# Side-chain edits in a helical minibinder against a bacterial DUF3276 family protein

The site on this bacterial DUF3276 family protein posed a mixed chemical problem. Aliphatic and aromatic side chains from a helix and neighbouring strands formed a nonpolar surface, bordered by both acidic and basic residues. A binder had to cover that surface while accommodating the charges around it.

Target sequence: MLSPTHLRREGEDYEAQILSKAVKAGRRTYFFDVRATRGDDYFLTITESRKITAPDGTSSYDRHKIFLYKEDFSKFADGLHEVVEFIRRSKACPEPEE

Starting design, an 81-residue minibinder: PSSDSLKALIEFLKKVIEILAELIKILKDMLKKKGDGDPDSDDLKDLIEFLEALYDVFKEIYEKLKEIYDNGGSSDDDSSS

In silico complex, binder last:
Amino acid sequence: MLSPTHLRREGEDYEAQILSKAVKAGRRTYFFDVRATRGDDYFLTITESRKITAPDGTSSYDRHKIFLYKEDFSKFADGLHEVVEFIRRSKACPEPEE
Amino acid sequence: PSSDSLKALIEFLKKVIEILAELIKILKDMLKKKGDGDPDSDDLKDLIEFLEALYDVFKEIYEKLKEIYDNGGSSDDDSSS
């Protein structure tokens, strides 16, 4: 294949891929990879791969990657929990009648 | 591999799995309140299905990493020859 893969082709800089799982959501696929750094720290990557179809019918993929290291875990989980709690408070009860 | 970072990732996954389960429950309760003819029901069903798939994937990763952690990864390294 030609140079369209000029991005991090080897990926070896992050050493071993421990496991990889994927979840499909319509035209998007989310990949969840557990890897280890050269310093033996485990981390998680989340890759969104989205299929894009040009007007001429050709297809390509748009990808975005998020790296979550141990220093990020609590902050990420707390942010997610806050959003879920907001949804719970907004939607969980019938409207009170006073 | 660092057991501290592995443990941190396991605890992170456990927390996220619990949050996902809670969100799924909330959304399923919302779905019960809607009728089958409601157009929003299809979008809500799709979201729930996605979140359940995500929950399953995170649980799979959690179980595999916990297995690695519980084994300590110590016993078989010596047999690399």

All structures were generated by a model, and all effects on binding were predicted from them rather than measured. Binder helix 1 lay mainly along the target's helix, and helix 2 lay over its strands. Each mutant was made from and compared with the template, the best design up to that point. Edits always refer to the binder.

## S2D and L23V

With S2D and L23V, predicted affinity decreased sharply. Binder S2, at the start of helix 1, had made a backbone hydrogen bond with target D40. Aspartate lost that bond and brought a negative charge close to target D41. Further along the helix, V23 still reached target V84, but binder E22 no longer rested against target R88. Charge repulsion and the shorter side chain could both have contributed.

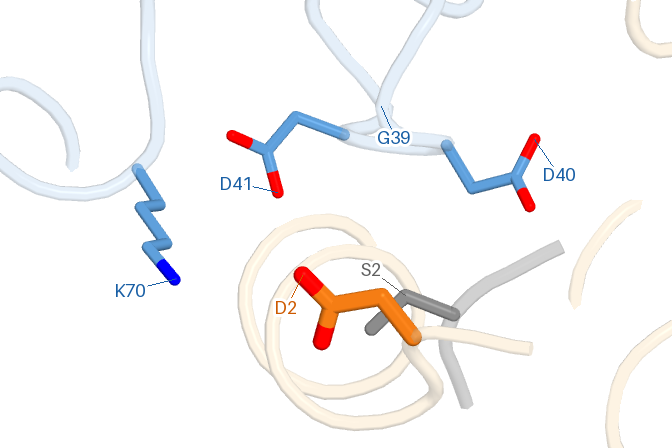
S2D near target D40, D41 and K70, with the old side chain in gray, the new one in orange and target residues in blue. Each close-up shows one of several predicted models, with close polar atoms joined by dashes; the text follows the consensus of the predictions, so the two can differ.

## L6F, L9F and F58A

The mutant carrying L6F, L9F and F58A underperformed by a wide margin in silico. In helix 1, F6 kept the contact with target Y42, while F9 added target Y42, F43 and L44 to leucine's partners, V34 and F73. In helix 2, A58 gave up target F32. Neighbouring contacts also rearranged, with binder F12 losing target L68. The larger rings may have crowded the interface while alanine left a gap.

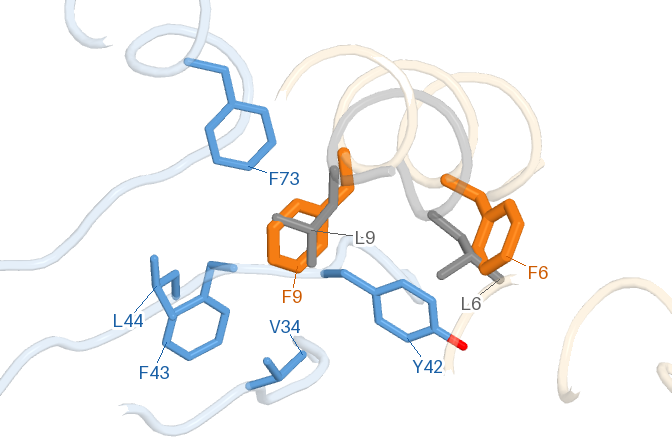
L9F and L6F with target V34, Y42, F43, L44 and F73.

## F12Y, K15W and E22L

Together, F12Y, K15W and E22L made the modelled interaction much weaker. Binder F12 had sat among target L68, F73, F76 and A77, whereas tyrosine touched only F73 and S74, perhaps because its hydroxyl suited that nonpolar pocket poorly. The other helix 1 edits removed the salt bridges from binder K15 to target D78 and from binder E22 to target R88. W15 stayed against target A77 and L22 met V84, apparently without compensating.

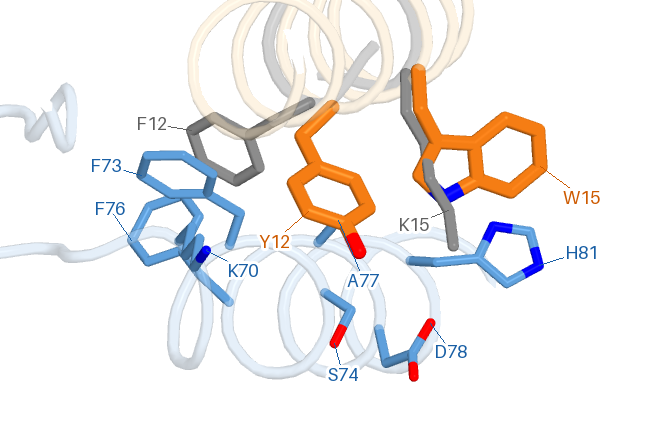
F12Y and K15W beside target residues including F73, S74, F76, A77 and D78.

## F12I, I26F and L54F

The F12I, I26F and L54F mutant was expected to be a much weaker binder. It could not be placed reliably on the target, so its contacts offered no explanation. The edits removed the ring from the pocket at target F73 and F76 and added bulk opposite target R88 and F32. Any of these might have spoiled the fit.

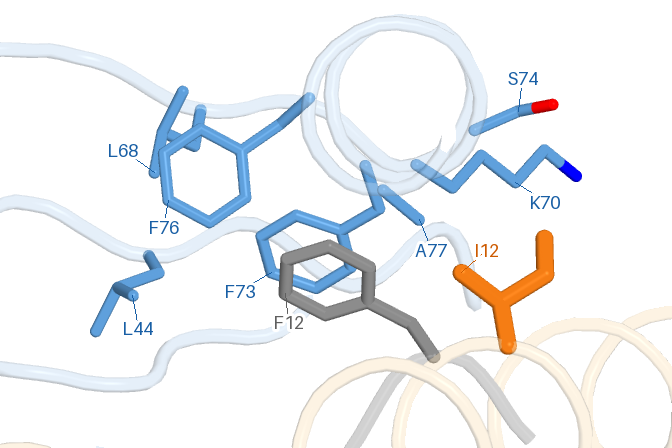
F12I with target residues including L68, F73, F76 and A77.

## E60R and I61L

Predicted affinity decreased when E60R and I61L were combined in helix 2. Binder E60 had formed a salt bridge with target K21, but arginine, positive like the lysine, only grazed it. L61 retained isoleucine's contacts with target L19 and K21. The charge reversal was a plausible cause, although the change of shape at position 61 was not tested separately.

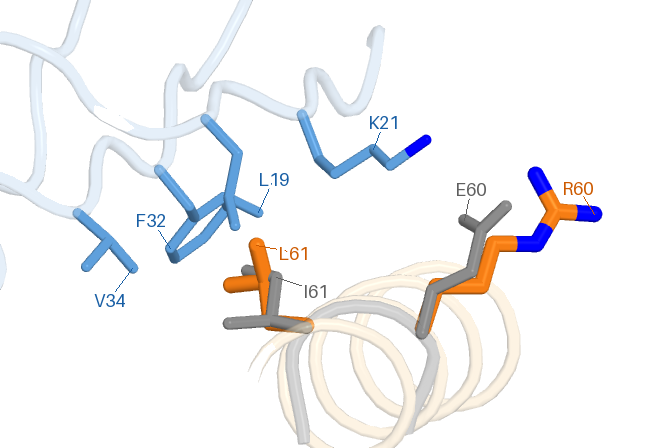
I61L and E60R near target L19, K21, F32 and V34.

## V16I and F50D

V16I with F50D underperformed in silico. In helix 1, binder V16 had only brushed target L80, and the larger isoleucine reached F76 and A77. In helix 2, binder F50 had covered target V23, A25 and Y30, but aspartate held none of them. Replacing that nonpolar cover with a short, charged group probably outweighed any gain at position 16.

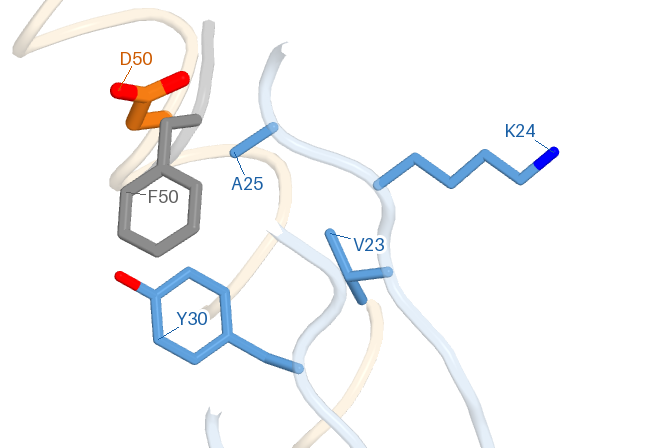
F50D opposite target V23, K24, A25 and Y30.

## P1M and A8E

After P1M and A8E, the modelled interaction was weaker. Binder P1 had leaned on target Y42, while the flexible methionine found no lasting partner. E8, in helix 1, kept alanine's contact with target F73 and also reached K70, though without a salt bridge. A carboxylate beside the aromatic ring may have been unfavorable, but the two effects could not be separated.

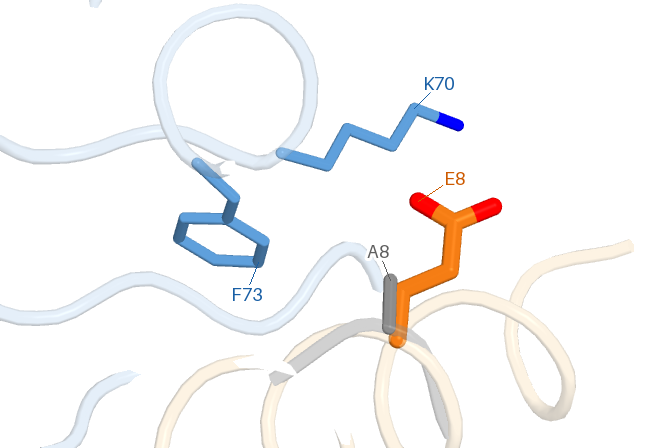
A8E beside target K70 and F73.

## L9I and L65D

L9I and L65D produced a large drop in predicted affinity, and modelling gave no dependable binding arrangement. Both leucines had converged on target V34, one from each helix, with binder L9 also touching target F73. Aspartate would be costly to bury there, and the branching of isoleucine might have altered the fit, but no contacts were available to check either idea.

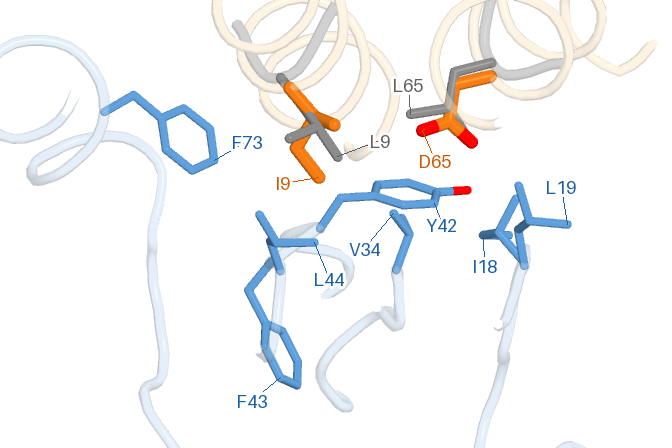
L9I and L65D with target residues including L19, V34, Y42 and F73.

## F50L and L54E

The helix 2 edits F50L and L54E left predicted affinity essentially unchanged, and the template was kept. L50 held target A25 but lost V23 and Y30, while E54 lay against target F32 as leucine had. This end of the interface seemed fairly tolerant. Unlike aspartate, leucine preserved some nonpolar cover at position 50, and glutamate's methylene groups may have partly stood in for leucine at 54.

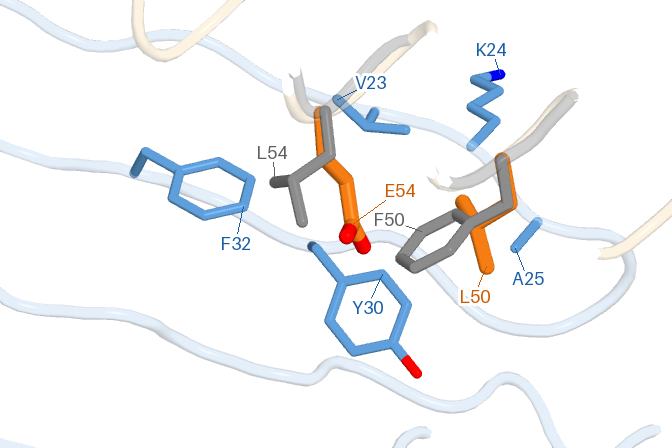
F50L and L54E near target V23, A25, Y30 and F32.

## L6M and F12I

The L6M and F12I mutant fell far below the template in silico. M6 lost target Y42, and I12 touched target F73 and S74 instead of filling the pocket lined by L68, F76 and A77. The binder shifted: its L13 and V16 met the target helix, while its S5 lost the hydrogen bond to the backbone of target Y42. This suggested that the original side chains helped to seat helix 1.

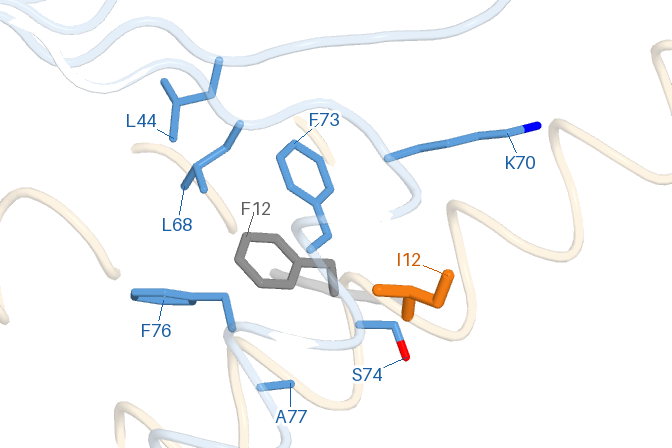
F12I alongside target residues including L68, F73, S74, F76 and A77.

## K15R and V57T

With K15R and V57T, predicted affinity increased, and this mutant became the template. R15 retained lysine's contact with target A77 and its salt bridge with D78. In helix 2, T57 kept target K21 and V23 but lost F32. Arginine may have paired better with the carboxylate, or threonine may have suited the polar surroundings of K21. The contacts themselves showed no evident gain, and neither edit could be credited alone.

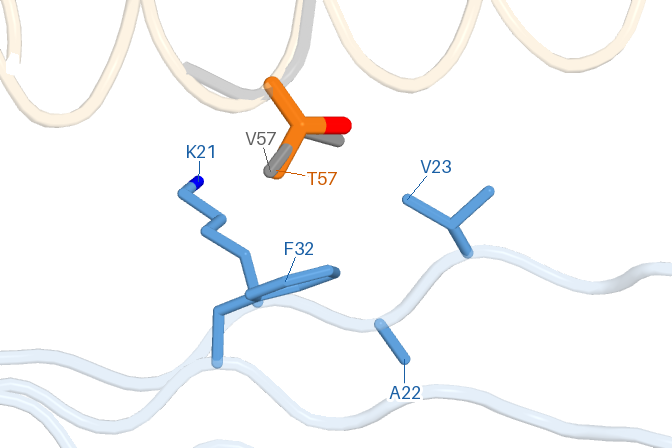
V57T beside target K21, A22, V23 and F32.

## P1S, D40R and Y55R

Adding P1S, D40R and Y55R made the modelled interaction stronger, and all three were carried into the template. Binder P1 had no persistent contact by this stage, and serine only skimmed target D40 and D41. Binder positions 40 and 55, in helix 2, engaged the target neither before nor after. The contacts did not explain the gain, although added positive charge might have acted at a distance.

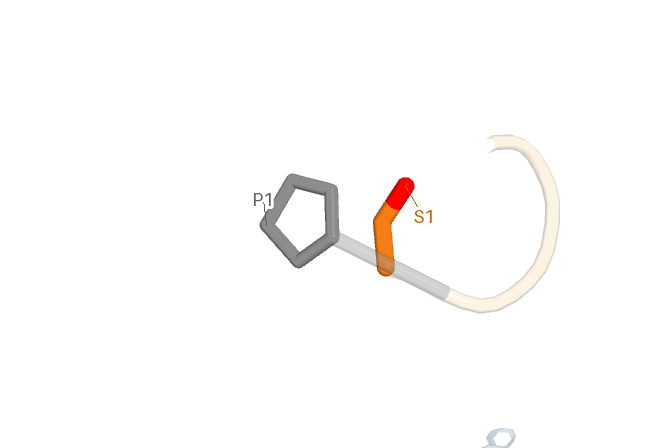
P1S, with no target residue near enough to be drawn.

## I19R, F58M and E60F

Combining I19R, F58M and E60F gave what was expected to be a far weaker binder. Binder I19 had nestled among A77, L80, H81 and V84 on the target helix. Arginine hydrogen-bonded to H81 but lost A77 and V84, and neighbouring binder R15 lost its salt bridge with target D78. M58 still met target F32, while F60 touched target K21 without an ion pair. A charge in the nonpolar patch probably disturbed helix 1, though the helix 2 edits may also have mattered.

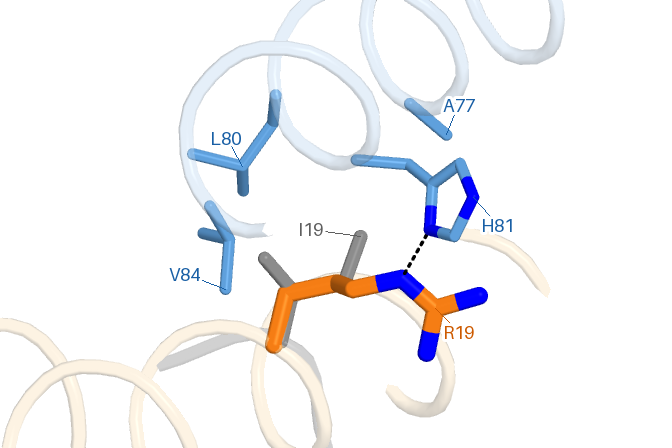
I19R among target A77, L80, H81 and V84.

## S5D and E67A

S5D with E67A lowered predicted affinity. Binder S5, in helix 1, had hydrogen-bonded to the backbone of target Y42. Aspartate gained a salt bridge with target K70, but lost that bond and sat close to the like charge of target D41. Binder position 67 had no regular partner in either form, making the exchange at position 5 the likelier cause.

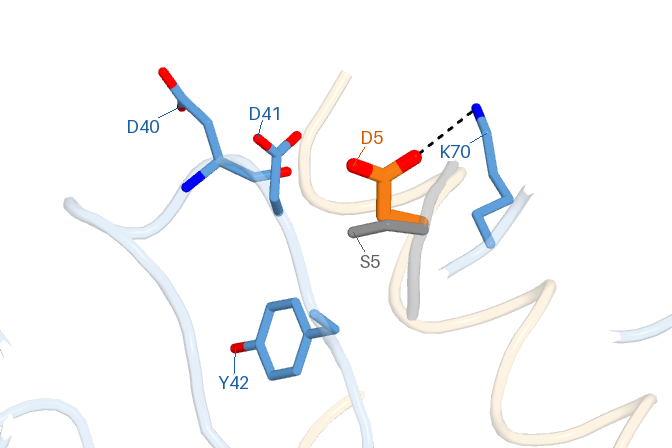
S5D near target D40, D41, Y42 and K70.

## Y62H and S74G

The Y62H and S74G mutant performed about as well as the template in silico and was not adopted. Neither binder position, 62 in helix 2 or 74 in the following loop, consistently met the target before or after, which fitted the lack of change.

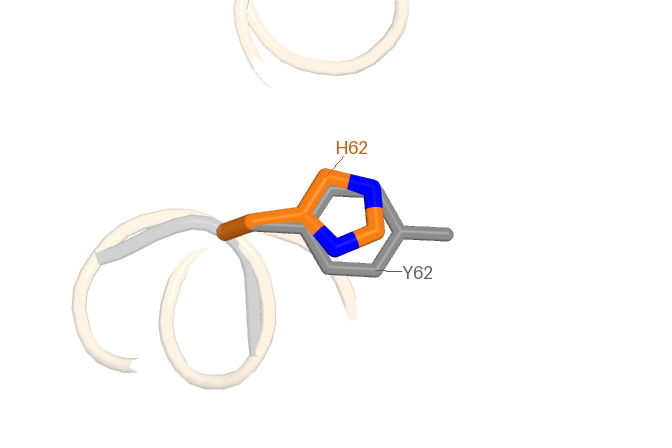
Y62H, with no target residue within drawing range.

## K25D and S74G

Pairing K25D with S74G made little difference to the modelled interaction, and the template stood. Binder position 25, in helix 1, stayed clear of the target despite its reversed charge, as did the loop glycine. As in the previous mutant, binder E22 came near target E85 with no apparent net penalty.

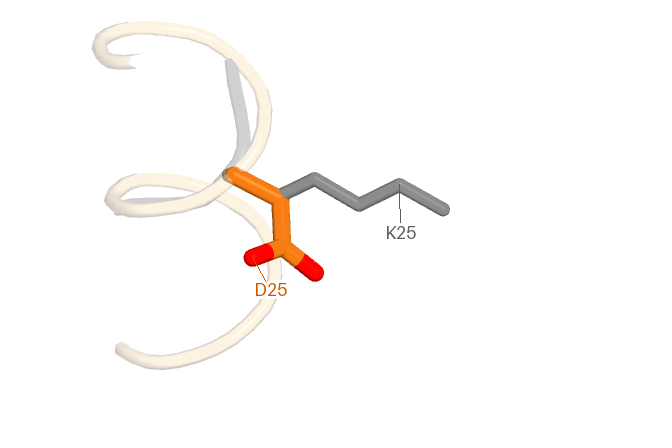
K25D, without any target residue close enough to show.

## E52K, E60D and S80N

Predicted affinity held roughly level with E52K, E60D and S80N, so these edits were not retained. Binder positions 52 and 80 remained away from the target. The shorter D60 hardly reached target K21 and lost the salt bridge. That ion pair therefore seemed dispensable here, and the earlier losses with arginine and phenylalanine may have reflected removal of the negative charge, or their companion edits.

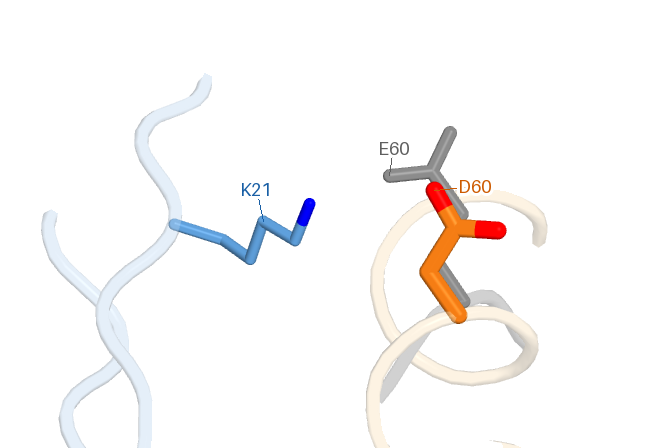
E60D opposite target K21.

## E22P, A53Y and I68F

E22P, A53Y and I68F weakened the modelled interaction substantially. All three positions had been at the fringe of the template's interface. Now P22 lay against target R88, Y53 against V23, and F68 against I18 and Y42. However, binder F50 lost target V23 and binder I61 lost target K21. Proline probably strained helix 1, as it cannot donate a backbone hydrogen bond, and the new rings may have displaced existing packing.

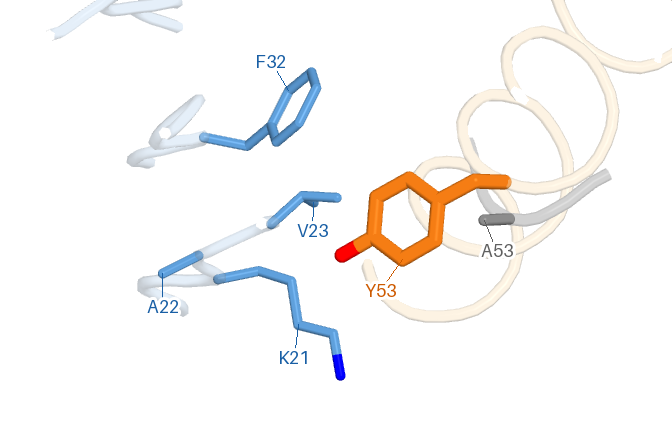
A53Y beside target K21, A22, V23 and F32.

## The resulting design

The best design carried P1S, K15R, D40R, Y55R and V57T. It outperformed the starting design in silico, and its interface was predicted with confidence.

Final sequence: SSSDSLKALIEFLKRVIEILAELIKILKDMLKKKGDGDPRSDDLKDLIEFLEALRDTFKEIYEKLKEIYDNGGSSDDDSSS

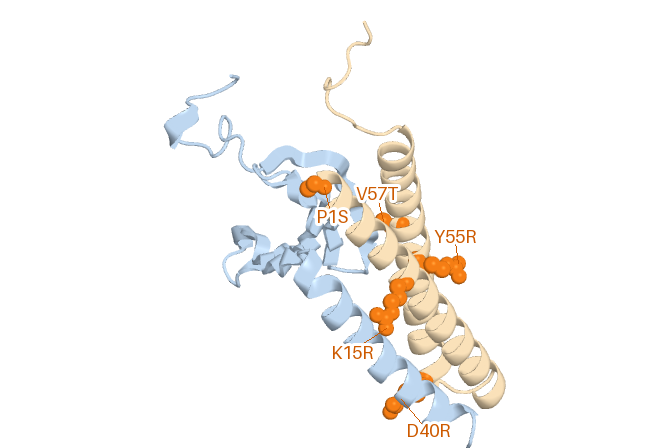
The final complex, with the target in pale blue, the binder in pale orange and side chains differing from the start as orange spheres.

## What the predictions favored at this site

Because edits came in groups, these preferences were inferred. The predictions favored keeping the nonpolar core: binder F12 in the pocket of target L68, F73, F76 and A77, binder L9 and L65 around target V34, and binder I19 and L23 along the target helix near V84. Binder L6 on target Y42, F58 on target F32 and I61 on target L19 extended it. Binder position 50 appeared to suit a nonpolar side chain, while 54 and 57 accepted polar ones.

At the rim, the models favored a positive residue at binder position 15 facing target D78, an acidic one at 60 near target K21, and serine at 5 bonded to the target backbone. They disfavored mutants with aspartate near target D40 and D41, charge in the core, extra aromatic bulk at the interface, proline within helix 1, or a replacement for binder F12.